# Antibody Fv design against archaeal Gar1

The target is the archaeal H/ACA RNA-protein complex protein Gar1: MRVIGEVISLPAPNMALIRVVSLPKIGDFVYTEKKHYRGKVVDILGPTSKPYVLIRFEKSPKVGWRVVSYGRRRGIRRI

The starting Fv, with each chain numbered sequentially, is: VH: QVQLQETGGGLVQPGGSMKISCVTSGFTLSNAYMSWVRQSPGKGLEWVAEIDPKRNGGTTYYAPSVKGRFTVSRDDSQNMVYLQMNNLRAEDTGIYYCAQVNSDSSAMDYWGQGTTVTVSS VL: DIVLTQTPLTLPVSPGQRATISCRASQSVQIEDYNFLNWYQQKPGQPPKLLVHAATNLQSGVPARFSGSGSGTDFTLTIHPVEPEDFATYYCQQVKDEPYTFGGGTKLEIK

The predicted pose of the binder on its target:
Amino acid sequence: MRVIGEVISLPAPNMALIRVVSLPKIGDFVYTEKKHYRGKVVDILGPTSKPYVLIRFEKSPKVGWRVVSYGRRRGIRRI
Amino acid sequence: QVQLQETGGGLVQPGGSMKISCVTSGFTLSNAYMSWVRQSPGKGLEWVAEIDPKRNGGTTYYAPSVKGRFTVSRDDSQNMVYLQMNNLRAEDTGIYYCAQVNSDSSAMDYWGQGTTVTVSS
Amino acid sequence: DIVLTQTPLTLPVSPGQRATISCRASQSVQIEDYNFLNWYQQKPGQPPKLLVHAATNLQSGVPARFSGSGSGTDFTLTIHPVEPEDFATYYCQQVKDEPYTFGGGTKLEIK
Repeated sequence: MRVIGEVISLPAPNMALIRVVSLPKIGDFVYTEKKHYRGKVVDILGPTSKPYVLIRFEKSPKVGWRVVSYGRRRGIRRI
Repeated sequence: QVQLQETGGGLVQPGGSMKISCVTSGFTLSNAYMSWVRQSPGKGLEWVAEIDPKRNGGTTYYAPSVKGRFTVSRDDSQNMVYLQMNNLRAEDTGIYYCAQVNSDSSAMDYWGQGTTVTVSS
Repeated sequence: DIVLTQTPLTLPVSPGQRATISCRASQSVQIEDYNFLNWYQQKPGQPPKLLVHAATNLQSGVPARFSGSGSGTDFTLTIHPVEPEDFATYYCQQVKDEPYTFGGGTKLEIK
């Protein structure tokens, strides 16, 4: 599990702006830390040093919620 | 050294009210998710209620069996979590634990020793 | 609600043997590769103690003889070798969907 960031605003229904701590890719599926609302990263905004992401969620999260990625199977690269 | 200690349990009549407390130490309560879990011989372990950290607006959640009757609350300055229990029923009898919930796994990392609530005529 | 069914209800074993405890969920408790399934140990007169989170992750300070496995709806807690201090009741818990639910418990008993 990887923390993506925190919801800082809700600019539209089912849309959340996230302050990023770990940058996802556009199209990635992400989840709220509680209730596991599924979202899709639709845009990456702001300067490279302080990026934000815009996520479309199935259900509106609340400001302050953390957003996480559960990732893919381990061992894709094994040495 | 996370420590949790429940207090305030005892005997109460059906339809009565009781407030139990969880005294916390060894962590910053304002950053913590906190849960109440009860245990009885008839129903085993049962999640009762949870309260979010202050940064998440302190949102409360309840099991269907207690919703509308129980209220979880927190006083972070006093390191306290509370469970107000109203309109108590015989099936609410049990040992009530408070637990610190890990925000990443939702696992209950630390538990108190529990306080016994007995609902009996 | 997600129902968790533990088998067996009671598991008699001798110290030194392997104990295998099953937990089956009525619905998947998995999102992608992450399983929202925890294991607890409870001894008489004590609160539950977390052993395993996310199906397979051993808590700090838990002996390596404990291991969790499984995914989706089928999960296993294994104890090998069983030590005298391991005789207790074991519970699985799902934390995927509210209300969070526990299994009915498996009592590990000396044979």

All structures and outcomes here are computed predictions, and none comes from a binding experiment.

## The heavy and light binding loops

Round 1 combines heavy Asp52Asn (CDR-H2), heavy Asp104Asn (CDR-H3) and light Tyr100His (CDR-L3), and is predicted to be deleterious. The changes remove two negative charges and shrink an aromatic ring. Neither this variant nor the starting Fv can be placed reliably on Gar1, so contacts offer no explanation. The starting Fv remains the working design.

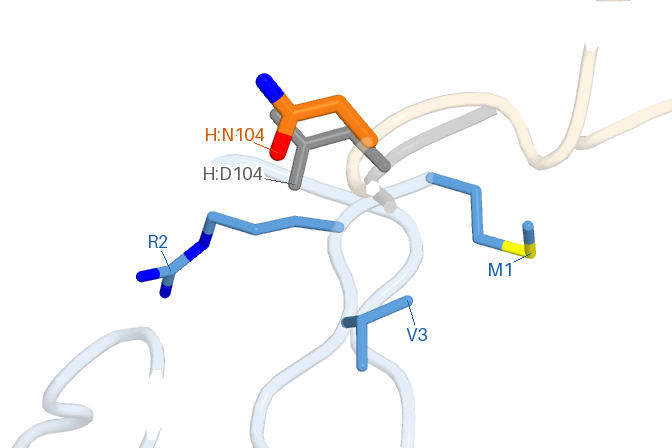
Heavy Asp104Asn near Gar1 Met1, Arg2 and Val3, with the old binder laid onto the new pose (old side chain gray, new orange, target residues blue). Here and below, any dashes link polar atoms that lie close in one sampled model; a bond that most other predictions lack is treated as absent in the text.

In round 2, light Tyr34Val and light Phe36Tyr, both in CDR-L1, together have a deleterious predicted effect. One ring gives way to a small branched side chain, while another gains a hydroxyl. The binding geometry is still uncertain, and the pair is dropped.

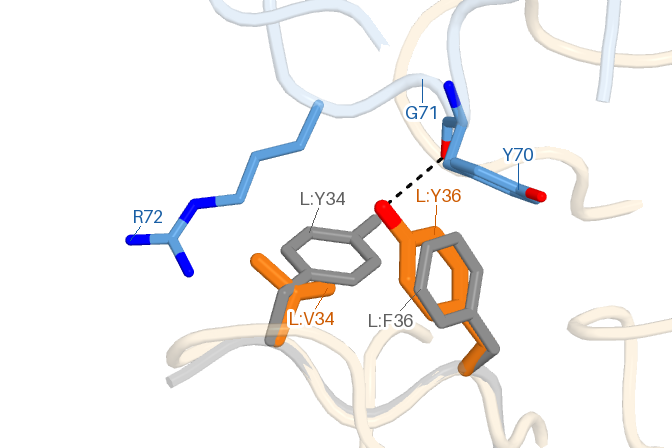
Light Phe36Tyr and Tyr34Val near Gar1 Tyr70, Gly71 and Arg72, with the old binder laid onto the new pose.

Round 3 tests heavy Thr59Ile in CDR-H2, which is predicted to be neutral. Exchanging a polar branched residue for a hydrophobic one yields no dependable model of the complex, and threonine stays.

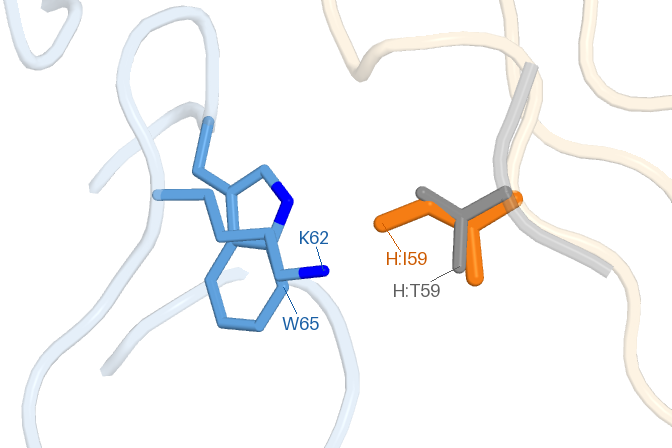
Heavy Thr59Ile with Gar1 Lys62 and Trp65.

## Light CDR1

Light Phe36Tyr, made alone in round 4, is predicted to be deleterious and is discarded. The added hydroxyl is thus unfavorable in the starting Fv and may account for some of the loss in round 2. Without a settled pose, the structural cause is unknown.

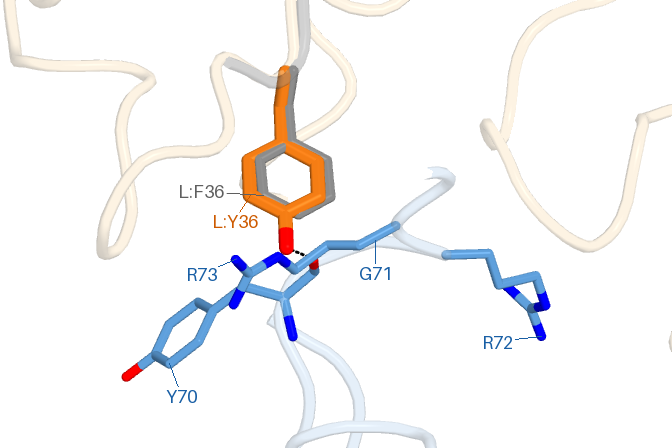
Light Phe36Tyr near Gar1 Tyr70, Gly71, Arg72 and Arg73, with the old binder laid onto the new pose.

For light Ile31Phe with light Asp33Glu, in round 5, the prediction is neutral. Both enlarge a side chain while preserving its hydrophobic or acidic character. The Fv still has no well-defined position on Gar1, and neither change is kept.

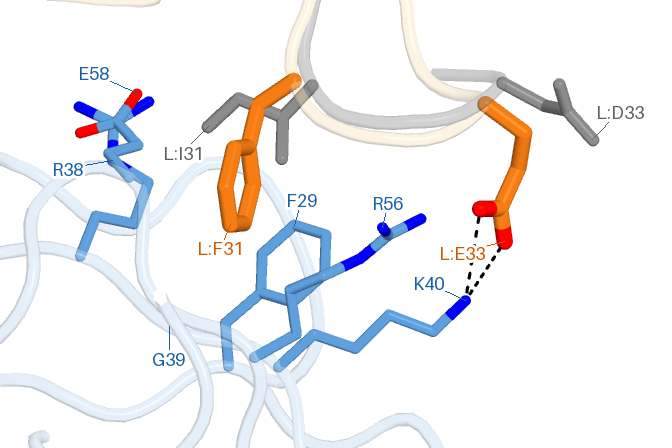
Light Ile31Phe and Asp33Glu near Gar1 Phe29, Arg38, Lys40 and Arg56, with the old binder laid onto the new pose.

Round 6 makes the single change light Tyr34Phe, which is predicted to be beneficial. A reliable pose now emerges, with the phenylalanine resting against Gar1 Met1 and Tyr70. The two residues differ only by a hydroxyl, which is costly to bury without a hydrogen-bond partner, so the plain ring probably suits this largely nonpolar patch better. This variant becomes the working design.

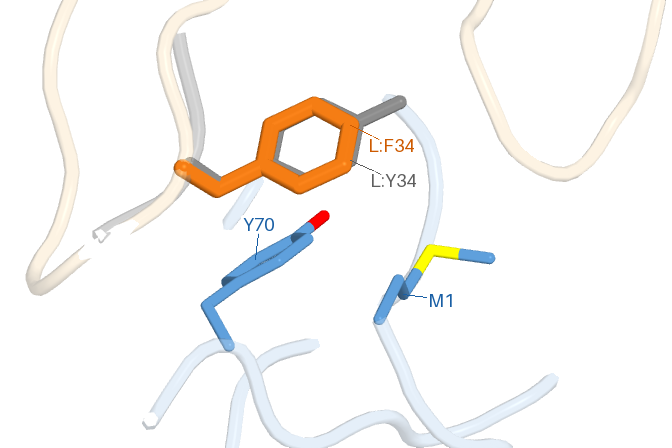
Light Tyr34Phe with Gar1 Met1 and Tyr70.

Round 7 brings together heavy Asp104Glu, light Glu32Ser and light Asp33Leu, a set predicted to be strongly deleterious. In the working design, heavy Asp104 forms a salt bridge with Gar1 Arg66 and touches Met1, although it lies near the like-charged Glu33. Light Glu32 hydrogen-bonds to Gar1 Tyr31 and the Gly71 backbone and lies against Tyr70. Light Asp33 binds Gar1 Arg72 through a salt bridge and a backbone hydrogen bond.

The variant has no reliable pose and is rejected. A short serine and a nonpolar leucine are unlikely to preserve this polar network, though the three effects cannot be separated.

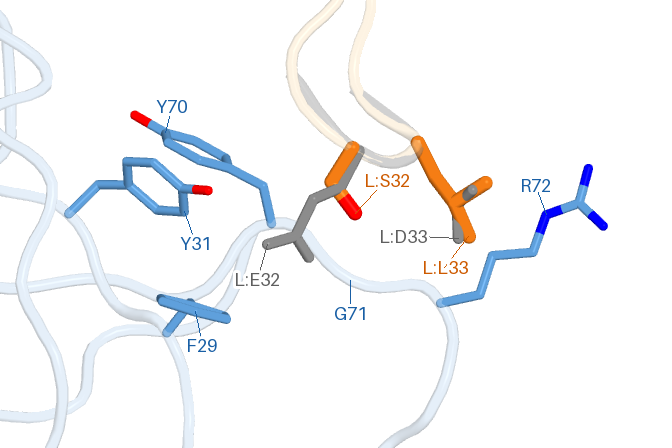
Light Glu32Ser and Asp33Leu near Gar1 Tyr31, Tyr70, Gly71 and Arg72, with the variant laid onto the earlier design's pose.

## The CDR3 loops and their neighbors

Heavy Ser106Tyr and light Val95Asp, paired in round 8, are predicted to be strongly beneficial. The serine only grazes Gar1 Lys34, whereas the tyrosine fits against Met1, Glu33, Lys34 and Tyr70 and hydrogen-bonds to Tyr70. Light position 95 makes only marginal contact with Gar1 His36, as either valine or aspartate. Nearby, heavy Asp104 loses its contact with Gar1 Met1 and its unfavorable proximity to Glu33.

A large ring with a polar tip plausibly suits this mixed surface, but neither change is tested alone. Both enter the working design.

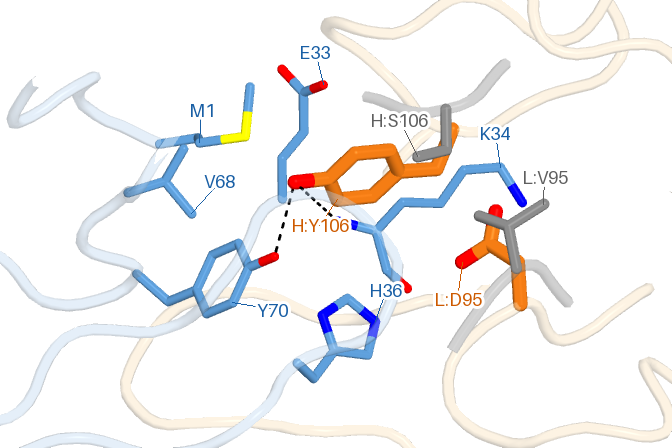
Heavy Ser106Tyr and light Val95Asp with Gar1 Met1, Glu33, Lys34, His36, Val68 and Tyr70.

In round 9, the predicted effect of heavy Tyr33Glu, light Ile31Met and light Glu98Gln is strongly deleterious. Heavy Tyr33, in CDR-H1, hydrogen-bonds to Gar1 Glu33 and leans on Lys34, so a glutamate here could face a like charge. Light Ile31 nestles among Gar1 Tyr31, His36 and Tyr70, where a flexible methionine may fit less snugly. Light Glu98 makes a salt bridge with Gar1 Lys35 that glutamine cannot reproduce. Any of these could explain why the pose becomes uncertain, and none is kept.

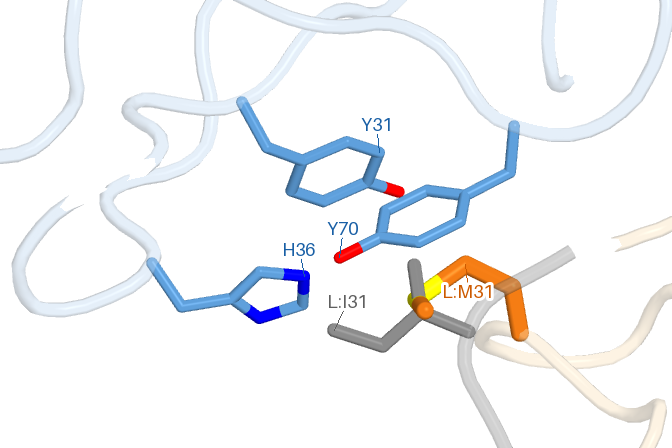
Light Ile31Met with Gar1 Tyr31, His36 and Tyr70.

Round 10 introduces heavy Tyr106Val, light Ile31Val and light Tyr100Gln, which are predicted to be highly deleterious together. Valine cannot span the surface covered by heavy Tyr106, and at light position 31 it offers less bulk to the Gar1 aromatic cluster. Light Tyr100 hydrogen-bonds to Gar1 Lys34, and glutamine may not hold that geometry. The model no longer settles on a pose, perhaps through these combined losses, and the working design stands.

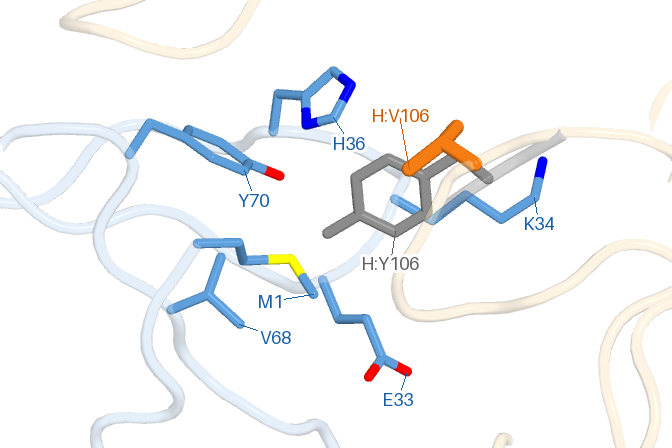
Heavy Tyr106Val near Gar1 Met1, Glu33, Lys34 and Tyr70, with the variant laid onto the earlier design's pose.

Light Asp97Glu, in round 11, is predicted to be neutral. Neither acid makes a persistent contact with Gar1, which fits the lack of effect. Elsewhere, light Asp33 loses its hydrogen bond to the Gar1 Arg72 backbone at no evident cost. The change is not adopted.

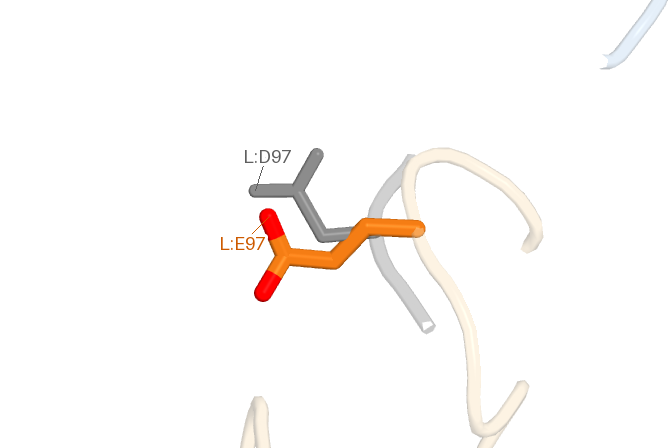
Light Asp97Glu, with no Gar1 residue close enough to be drawn.

## Heavy CDR1, CDR2 and the surrounding rings

Round 12 joins heavy Tyr33Phe, heavy Asn56Gly and light Phe36Trp, and the prediction is beneficial. Heavy position 33 gives up its hydrogen bond to Gar1 Glu33, but the ring lies against both Glu33 and Lys34. Light Trp36 keeps the contacts of phenylalanine with Gar1 His36 and Tyr70 and also reaches Met1. Given round 4, a broader ring may suit this site better than an added hydroxyl.

Heavy Asn56 rests on Gar1 Trp65, whereas the glycine only brushes Val63. New hydrogen bonds link heavy Asp52 and framework Tyr61 to Gar1 Trp65, and heavy Arg55 to the Gly64 backbone, possibly because glycine lets CDR-H2 settle differently. Meanwhile, heavy Tyr106 loses contact with Gar1 Tyr70, and light Glu32 loses its bond to the Gly71 backbone. All three changes are carried forward, with their individual contributions unresolved.

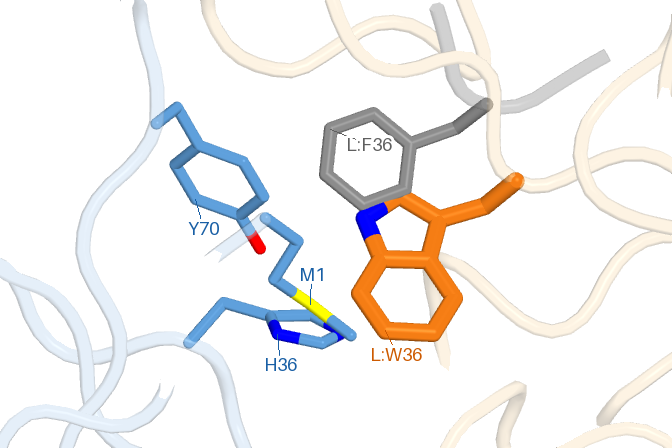
Light Phe36Trp with Gar1 Met1, His36 and Tyr70.

In round 13, heavy Asp52Trp, heavy Tyr106Asn and light Asp33Asn are predicted to be strongly deleterious. Tryptophan replaces the carboxylate that hydrogen-bonds to Gar1 Trp65. Asparagine is probably too short to stand in for heavy Tyr106, which now touches Gar1 Met1 and hydrogen-bonds to Glu33 and Arg66. Light Asp33 has no lasting contact at this stage, so the heavy changes are the likelier reasons the pose is lost. The set is discarded.

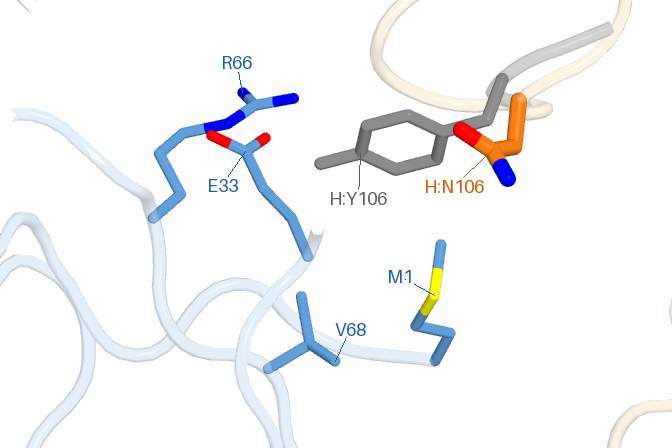
Heavy Tyr106Asn near Gar1 Met1, Glu33, Arg66 and Val68, with the variant laid onto the earlier design's pose.

Heavy Phe33Asp with light Phe34Tyr, in round 14, gives a strongly deleterious prediction. As in round 9, an acid replaces the ring beside Gar1 Glu33 and Lys34. The light change restores the hydroxyl removed in round 6, at the position facing Gar1 Met1 and Tyr70. Both could contribute to the absence of a reliable pose, and both phenylalanines stay.

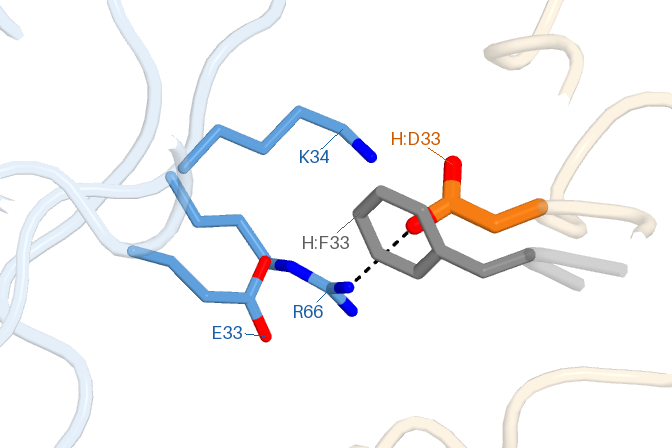
Heavy Phe33Asp with Gar1 Glu33, Lys34 and Arg66.

Round 15 makes heavy Asp52Thr alone, and it is predicted to be strongly deleterious. The aspartate hydrogen-bonds to Gar1 Trp65, while the threonine variant cannot be placed with confidence and is rejected. Threonine is polar too, so the charge or geometry of the carboxylate appears to matter. This agrees with the losses in the mixed rounds that put asparagine or tryptophan here.

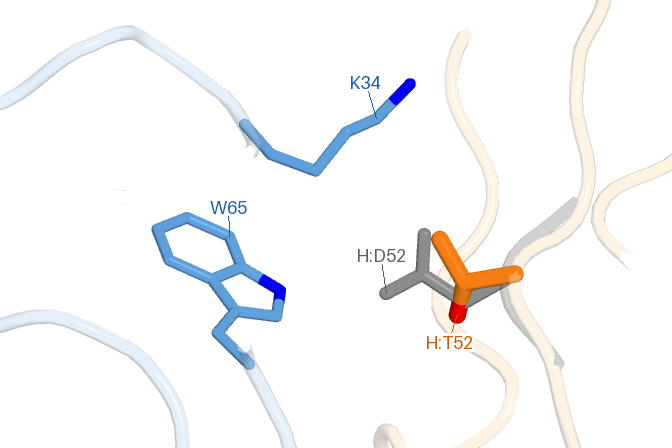
Heavy Asp52Thr near Gar1 Lys34 and Trp65, with the variant laid onto the earlier design's pose.

## The whole interface

The best design is that of round 12, which has a confidently modelled interface and is predicted to be far better than the start. It carries heavy Tyr33Phe, Asn56Gly and Ser106Tyr, and light Tyr34Phe, Phe36Trp and Val95Asp.

Its sequence is: VH: QVQLQETGGGLVQPGGSMKISCVTSGFTLSNAFMSWVRQSPGKGLEWVAEIDPKRGGGTTYYAPSVKGRFTVSRDDSQNMVYLQMNNLRAEDTGIYYCAQVNSDSYAMDYWGQGTTVTVSS VL: DIVLTQTPLTLPVSPGQRATISCRASQSVQIEDFNWLNWYQQKPGQPPKLLVHAATNLQSGVPARFSGSGSGTDFTLTIHPVEPEDFATYYCQQDKDEPYTFGGGTKLEIK

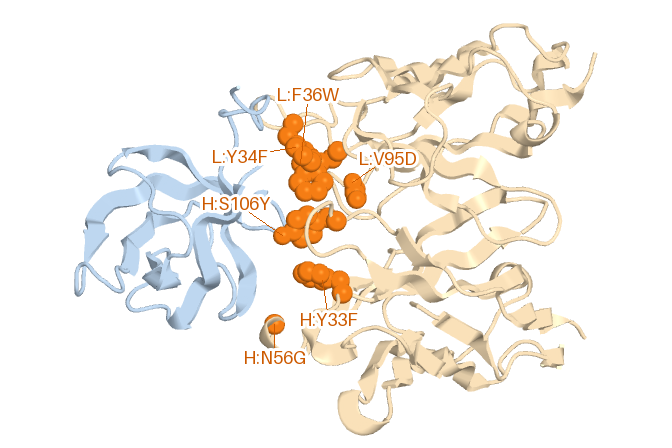
The final complex, with Gar1 pale blue, the Fv pale orange and the side chains that differ from the start as orange spheres.

The predictions favor hydrophobic side chains over the patch formed by Gar1 Met1, Tyr31, His36 and Tyr70, supplied by light Ile31, Phe34 and Trp36. At its edge, light Glu32 hydrogen-bonds to Gar1 Tyr31. Beside Gar1 Glu33, they favor aromatic rings: heavy Phe33, and heavy Tyr106, which also hydrogen-bonds to Glu33 and Arg66.

The favored design also matches the charges of that Gar1 loop, pairing Glu33 with heavy Arg55, Lys34 with heavy Glu50, and Lys35 with light Glu98, although none of these pairs is tested alone. Light Tyr100 adds a hydrogen bond to Gar1 Lys34, and heavy Asp52 and Tyr61 bond to Trp65.

Single changes give the firmest guidance: keep aspartate at heavy 52, prefer phenylalanine to tyrosine at light 34 and, at least in the starting Fv, avoid tyrosine at light 36. On the weaker evidence of combined changes, the predictions also disfavor acids at heavy 33, small residues at heavy 106, and loss of the acids at light 32 and 98.